# Side-chain swaps in a minibinder against the BarA HPt domain

The target is the HPt domain of the signal transduction histidine-protein kinase BarA from Escherichia coli.

Target sequence: KTDLARDMLQMLLDFLPEVRNKVEEQLVGENPEGLVDLIHKLHGSCGYSGVPRMKNLCQLIEQQLRSGTKEEDLEPELLELLDEMDNVAREASKILG

Starting binder sequence: SVAGLAAIIVALLLQVAEEKGVPIDTEEQGEAAVRRMVSKRFSPERTEEIMEFLRPALESVYNN

Backbone model:
Amino acid sequence: KTDLARDMLQMLLDFLPEVRNKVEEQLVGENPEGLVDLIHKLHGSCGYSGVPRMKNLCQLIEQQLRSGTKEEDLEPELLELLDEMDNVAREASKILG
Amino acid sequence: SVAGLAAIIVALLLQVAEEKGVPIDTEEQGEAAVRRMVSKRFSPERTEEIMEFLRPALESVYNN
């Protein structure tokens, strides 16, 4: 119910800053440890249904990162992924509020 | 959305587990790793409620 969603939202909020830091490191060319692996896992976890935009973003980002696409060509997609994660957190917060 | 929340949490917890050297190669290993991390924050009953909620996203990681 709402308390279950609240507990899950809290877990998300605890871990999101690390994801944001990894994305920001990628954007400045520092090649953060684990970003590609995280994107791969997120693509997989979005496969069950209900999140087609996030799934498509993850697929594109992973494909480009593995092919060596430069970070300047991926900046819009990485920022859009961060926005989508923020949107998920914001929508969950509205339900809890 | 609720599905989006589950998808993100599964991916994050699996990544944290892998970075700590916990095995996550099989669905059984991944479920155990996620359950362990959830159980540190919540009671056994709440842990199983959360695991049931996360299960479709967790299965999706391994069943592609």

Every structure and every effect on binding described here comes from computation, not from experiment.

## Round 1: E49M

Swapping E49 for methionine in binder helix 3 leaves predicted affinity about level. The glutamate only grazes target L4, whereas methionine rests against it. Binder helix 1 meanwhile gains some hydrophobic contacts and loses others, so the changes may cancel out. The starting sequence remains the working design.

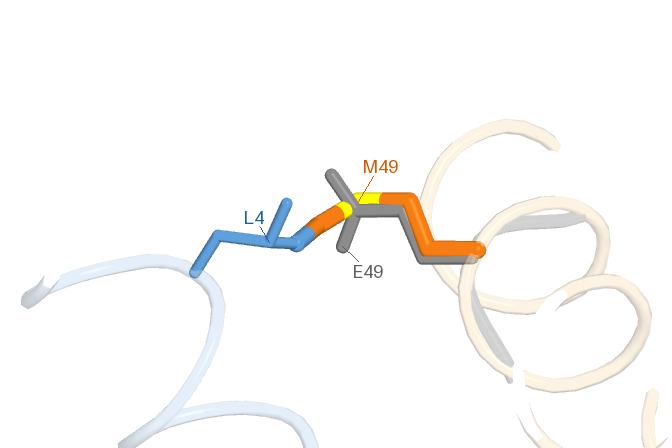
E49M near target L4, with the old binder overlaid on the new pose, the old side chain in gray, the new one in orange and the target residue in blue. These views use one predicted model apiece and draw its polar contacts as dashes; the discussion ignores those that don't recur across predictions.

## Round 2: I9L

I9L, in binder helix 1, gives a predicted gain. Both isomers contact target M8, M11 and L12, but nearby, binder S1 gains a backbone hydrogen bond to target E91 and binder L5 trades target M8 for E91 and A92. Leucine branches farther from the backbone and generally suits a helix better, which may help seat this segment. I9L enters the working design.

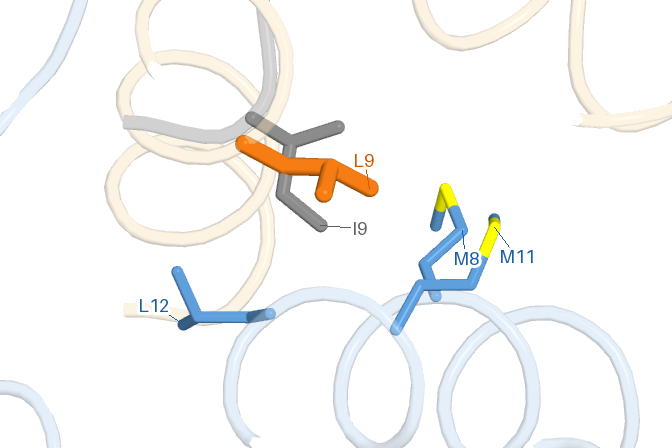
I9L with target M8, M11 and L12.

## Round 3: L5K, I8S, L14Q, V16H

With L5K, I8S, L14Q and V16H together in helix 1, predicted affinity falls sharply. Beforehand, binder L5 and I8 share a hydrophobic patch around target L12 and V88, while binder L14 meets target K41 and binder V16 meets target F15. The variant cannot be placed reliably, so its contacts are unknown. Putting a charge and a small polar group into that patch is a plausible cause, though no single swap can be blamed. All four are dropped.

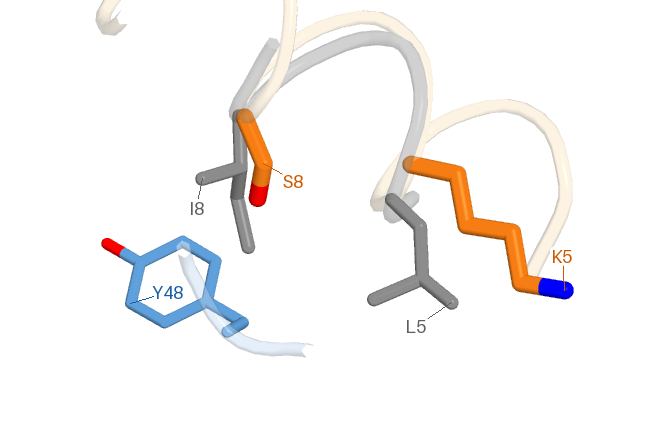
L5K and I8S with target Y48, the old binder overlaid on the new pose.

## Round 4: V2L

V2L, at the start of helix 1, makes little difference to predicted binding. Leucine settles against target A5 and I95, which valine only brushes, and binder A3 gains contacts with target Y48 and G50. However, binder L5 loses target V88, E91 and A92, suggesting an even trade. The swap is not kept.

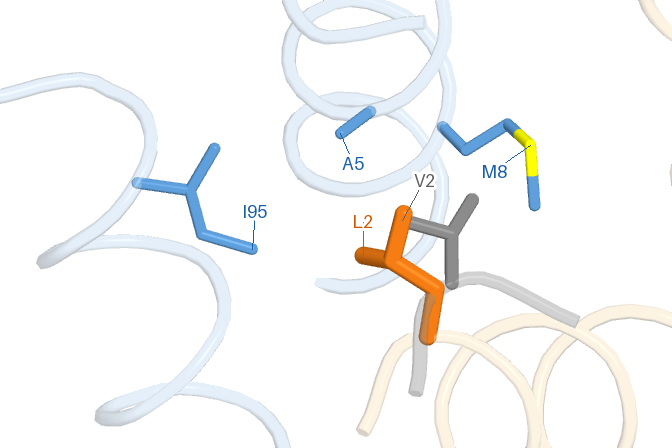
V2L with target A5, M8 and I95.

## Round 5: I50W

A large predicted loss follows I50W in helix 3. The isoleucine lies against target L4, M8 and M11, and tryptophan retains these partners and adds D7. Binder V38 and F42, however, both lose target M11. The bulky ring probably crowds its neighbors away from the surface, and the working design keeps I50.

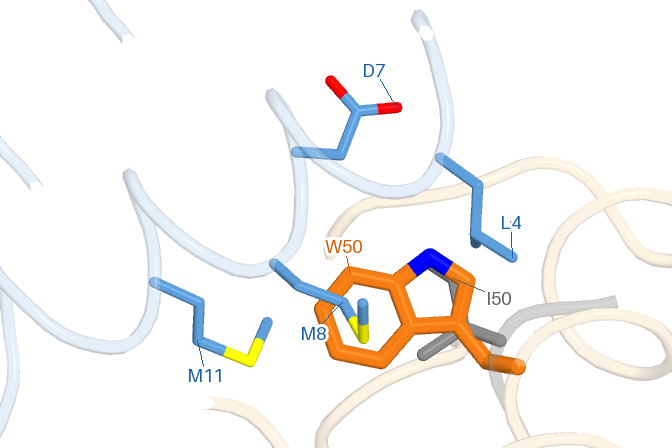
I50W with target L4, D7, M8 and M11.

## Round 6: V2L, L5I, R41Q, S60E

Combining V2L and L5I in helix 1, R41Q in helix 2 and S60E in helix 3 lowers predicted affinity. Binder L2 and I5 both reach target M8, although I5 lacks the leucine's contacts with target V88 and E91. Binder Q41 gives up the arginine's salt bridge to target D14 and its packing against M11 and F15. Binder E60 touches target Y48 but loses the serine's hydrogen bond to the backbone of target G44. Any of these losses could contribute, and the set is discarded.

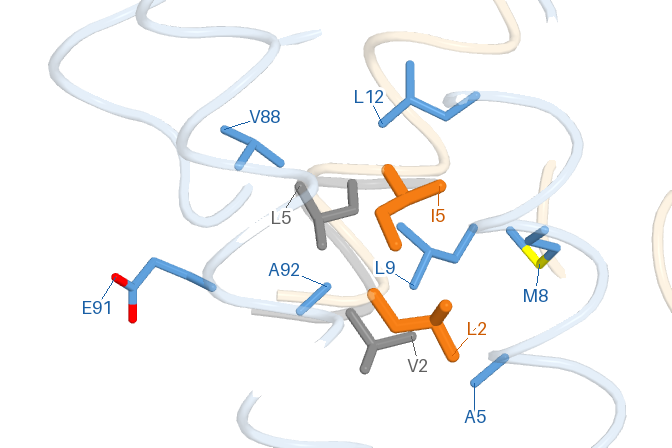
L5I and V2L with target A5, M8, L9, L12, V88, E91 and A92.

## Round 7: Q15L

Predicted affinity falls steeply with Q15L in helix 1. Both side chains lie against target V19 and L38, but glutamine also forms a hydrogen bond to target K41, which leucine can only touch. Taking a polar partner away from that charged group probably costs more than the added hydrophobicity returns. Binder Q15 stays.

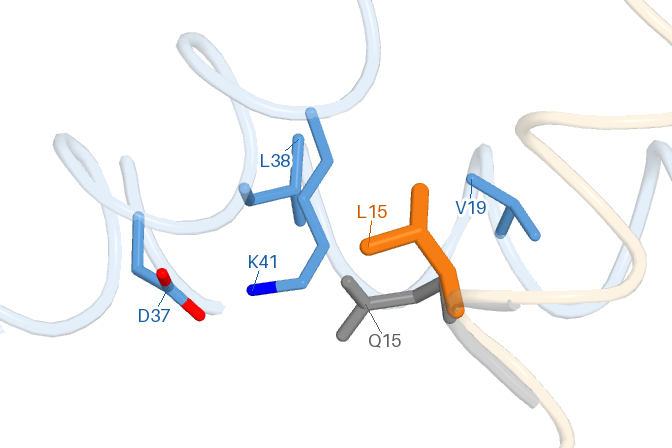
Q15L with target V19, D37, L38 and K41.

## Round 8: V16E

V16E, in helix 1, raises predicted affinity. Glutamate keeps the valine's contact with target F15 but sits near the like-charged target E18, so its own contacts do not explain the gain. Neighboring binder Q15 acquires hydrogen bonds to the backbone of target G34 and L38, which suggests an indirect benefit. The working design now carries I9L and V16E.

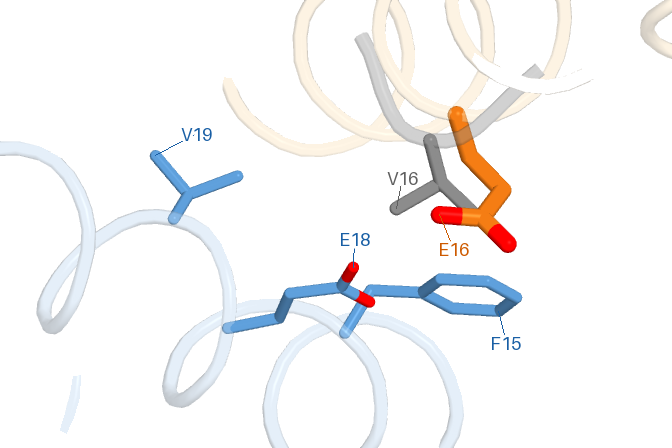
V16E with target F15, E18 and V19.

## Round 9: F53V

F53V, in helix 3, brings neither a predicted gain nor a loss. Valine contacts target L4 and M8, as phenylalanine does, while helix 1 exchanges some contacts. A small hydrophobic side chain appears to serve as well here as an aromatic ring. The working design is unchanged.

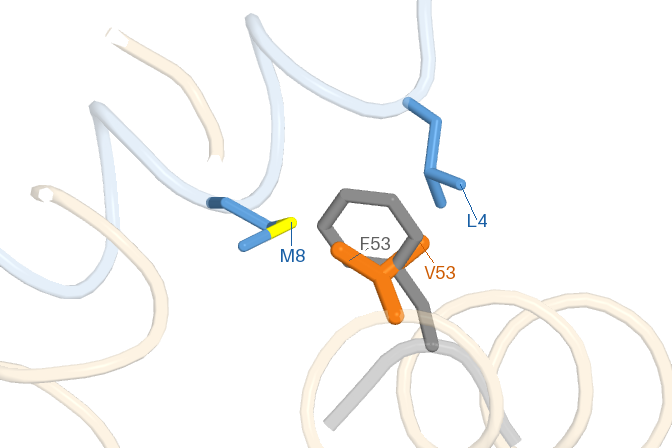
F53V with target L4 and M8.

## Round 10: L5I

On its own, L5I in helix 1 produces a predicted loss. Isoleucine keeps target L9, L12 and A92 and adds M8, but it loses V88 and E91. The backbone hydrogen bond from binder S1 to target E91 also disappears. Branching next to the backbone may draw the start of the helix away from the target's C-terminal region in this sequence context. The swap is set aside.

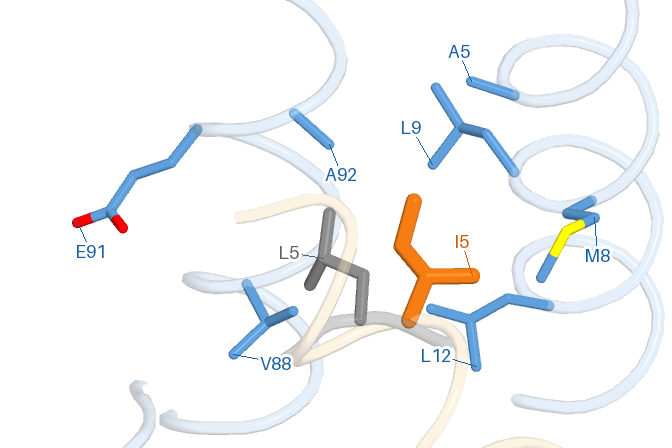
L5I with target A5, M8, L9, L12, V88, E91 and A92.

## Round 11: P56I

The helix 3 swap P56I causes a large predicted loss. Proline rests against target Y48, whereas isoleucine finds no lasting partner. The whole binder shifts, and binder A7 loses both its packing and its backbone hydrogen bond with target S45. Proline often bends a helix, and that shape may be what positions the binder here. Binder P56 is retained.

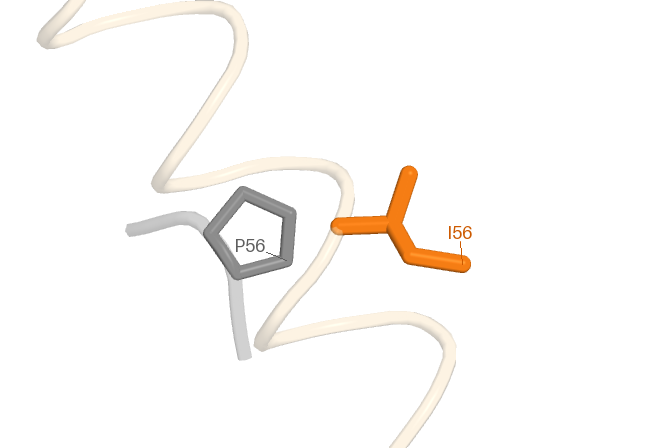
P56I with the old binder overlaid on the new pose and no target residue near enough to draw.

## Round 12: I50L

Predicted affinity holds steady with I50L in helix 3. Isoleucine contacts target L4 and M11 in the working design, while leucine contacts L4, D7 and M8. Taken with round 5, this suggests that the site accepts a differently shaped aliphatic side chain but has little room for a much larger one. The swap is not adopted.

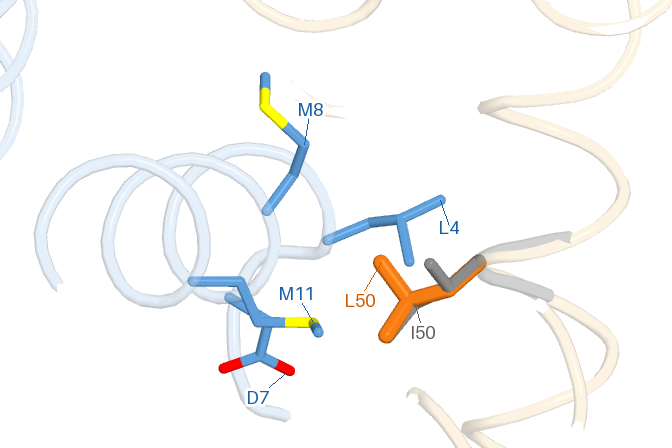
I50L with target L4, D7, M8 and M11.

## Round 13: L13A

L13A, in helix 1, results in a predicted loss. Leucine lies against target F15, but alanine makes no consistent contact with the target. A methyl group is probably too short to help cover the aromatic ring, and contacts gained elsewhere do not appear to compensate. Binder L13 stays.

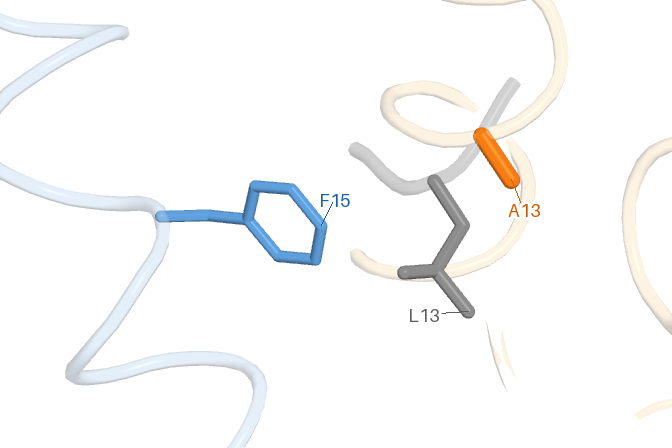
L13A with target F15.

## Round 14: I8M

Predicted affinity falls with I8M in helix 1. Methionine keeps the isoleucine's contacts with target L12, M54 and V88 and adds M85, yet binder L5 loses target V88, E91 and A92. The longer, more flexible chain may fill this pocket at the expense of the neighboring helical turn. The working design keeps I8.

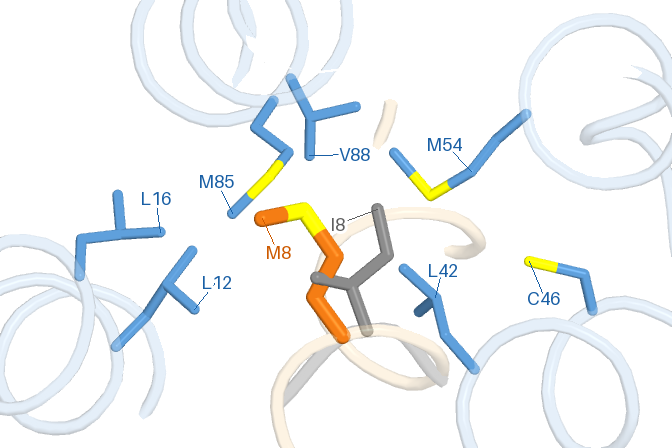
I8M with target L12, L16, L42, C46, M54, M85 and V88.

## Round 15: E19W

E19W, near the end of helix 1, lowers predicted affinity. The glutamate forms a salt bridge with target K22, despite lying close to the acidic target E18. Tryptophan rests on target V19 and K22 without pairing the charge, and binder L5, I8 and L12 each lose some hydrophobic contact. Both the missing salt bridge and the disturbed packing may contribute. The swap is dropped.

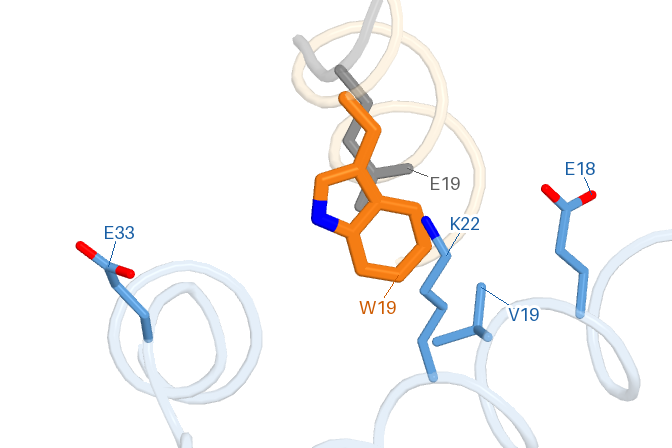
E19W with target E18, V19, K22 and E33.

## Round 16: R41K

In helix 2, R41K gives a predicted loss. Like arginine, lysine touches target M11 and forms a salt bridge with target D14, so the contacts at this position offer no clear explanation. Arginine's broad, flat guanidinium group may fit the site better than a compact amine. Binder R41 is retained.

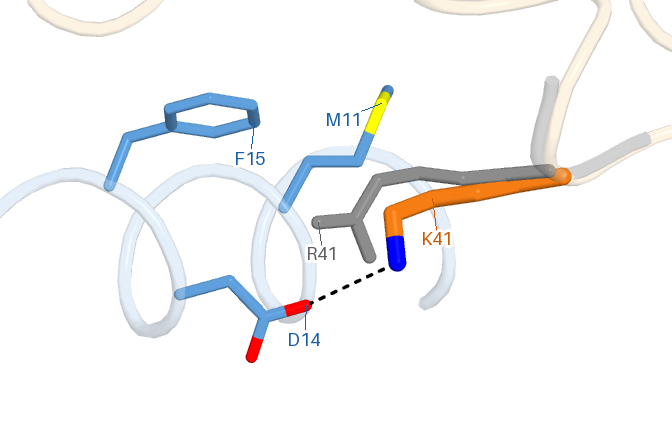
R41K with target M11, D14 and F15.

## Round 17: V2L, L5I, K20E, F53V

Combining V2L, L5I and K20E in helix 1 with F53V in helix 3 raises predicted affinity. Binder L2 keeps target A5 and adds M8, while binder I5 trades target V88 and E91 for M8. Binder V53 keeps target M8 but loses L4, and binder position 20 has no lasting target contact with either side chain. Elsewhere, binder I8, L9 and V10 gain target M85, F15 and S45, respectively.

Singly, V2L and F53V are about neutral and L5I is a predicted loss, while K20E is untested alone. The swaps may cooperate around target M8, or the charge reversal may act indirectly, but none can take the credit by itself. All four enter the working design.

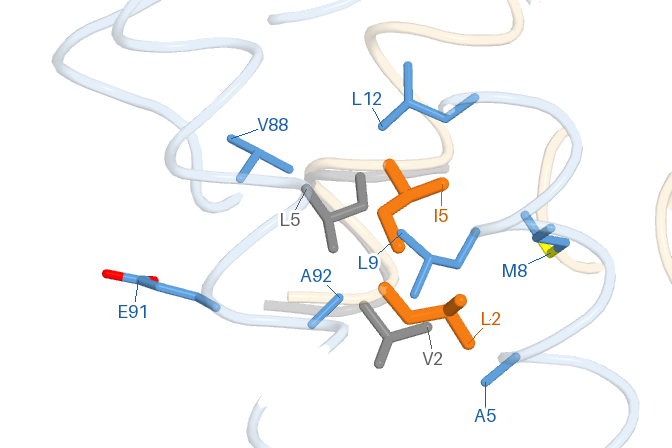
L5I and V2L with target A5, M8, L9, L12, V88, E91 and A92.

## Round 18: N64Q

N64Q, in the binder's C-terminal loop, leaves predicted binding essentially unchanged. Asparagine only skims target G44, and glutamine has no regular partner. The position is probably too peripheral for a slightly longer amide to matter, and the swap is not kept.

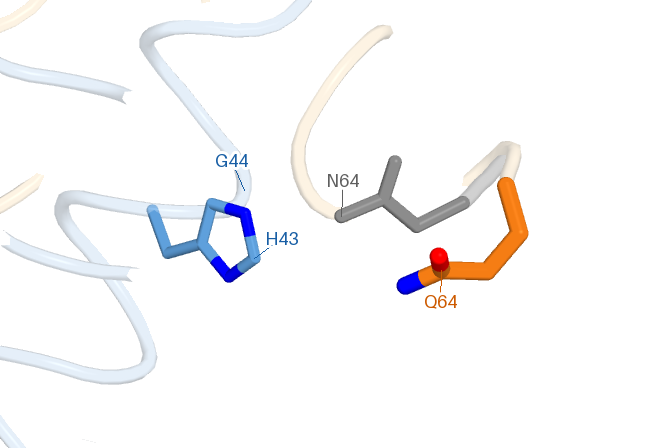
N64Q with target H43 and G44.

## Round 19: E16L

With E16L in helix 1, predicted affinity falls. Both side chains contact target F15, but binder I8, L9 and L12 lose target L42, F15 and L38, respectively. Glutamate thus outperforms both valine and leucine in the predictions. A hydrophobic residue here may seat the helix less favorably, although the direct contact does not show why. Binder E16 stays.

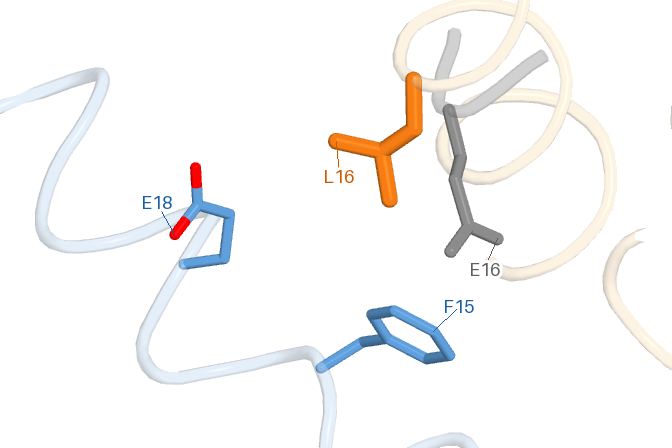
E16L with target F15 and E18.

## The best design

The working design from round 17 is the best of the series. It carries V2L, L5I, I9L, V16E, K20E and F53V, and shows a large predicted gain over the start, with a confidently modelled interface.

Final binder sequence: SLAGIAAILVALLLQEAEEEGVPIDTEEQGEAAVRRMVSKRFSPERTEEIMEVLRPALESVYNN

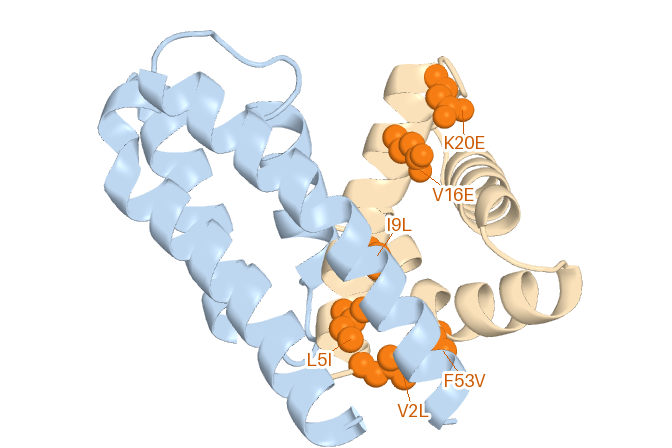
The final complex, with the target in pale blue, the binder in pale orange and the side chains that differ from the start as orange spheres.

## What this target wants from a binder

The predictions favor an aliphatic face on binder helix 1. Binder positions 5, 8, 9, 12 and 13 cover a hydrophobic surface that includes target M8, L12, F15, L38 and V88. Shape matters: isoleucine is preferred to methionine at binder position 8, leucine to isoleucine at 9, and leucine to alanine at 13. Isoleucine at 5 is favored only in company with the other swaps of round 17.

Toward the end of that helix, the predictions favor polar side chains. Binder Q15 supplies hydrogen bonds, binder E19 pairs with target K22, and binder position 16 prefers glutamate for less evident reasons. The hydrophobic replacements tried at these three positions all lower predicted affinity.

On the other helices, the models favor isoleucine or leucine at binder position 50, against target L4 and its neighbors, while valine suffices at 53. Arginine is preferred to lysine at binder position 41, beside target M11, although its salt bridge to target D14 is absent from the final model. Proline at binder position 56 appears to help hold the pose. The changes most worth avoiding, judged by predicted losses, are replacing that proline, placing a bulky ring at 50, removing the amide at 15, and introducing several polar residues at once along the contact face of helix 1.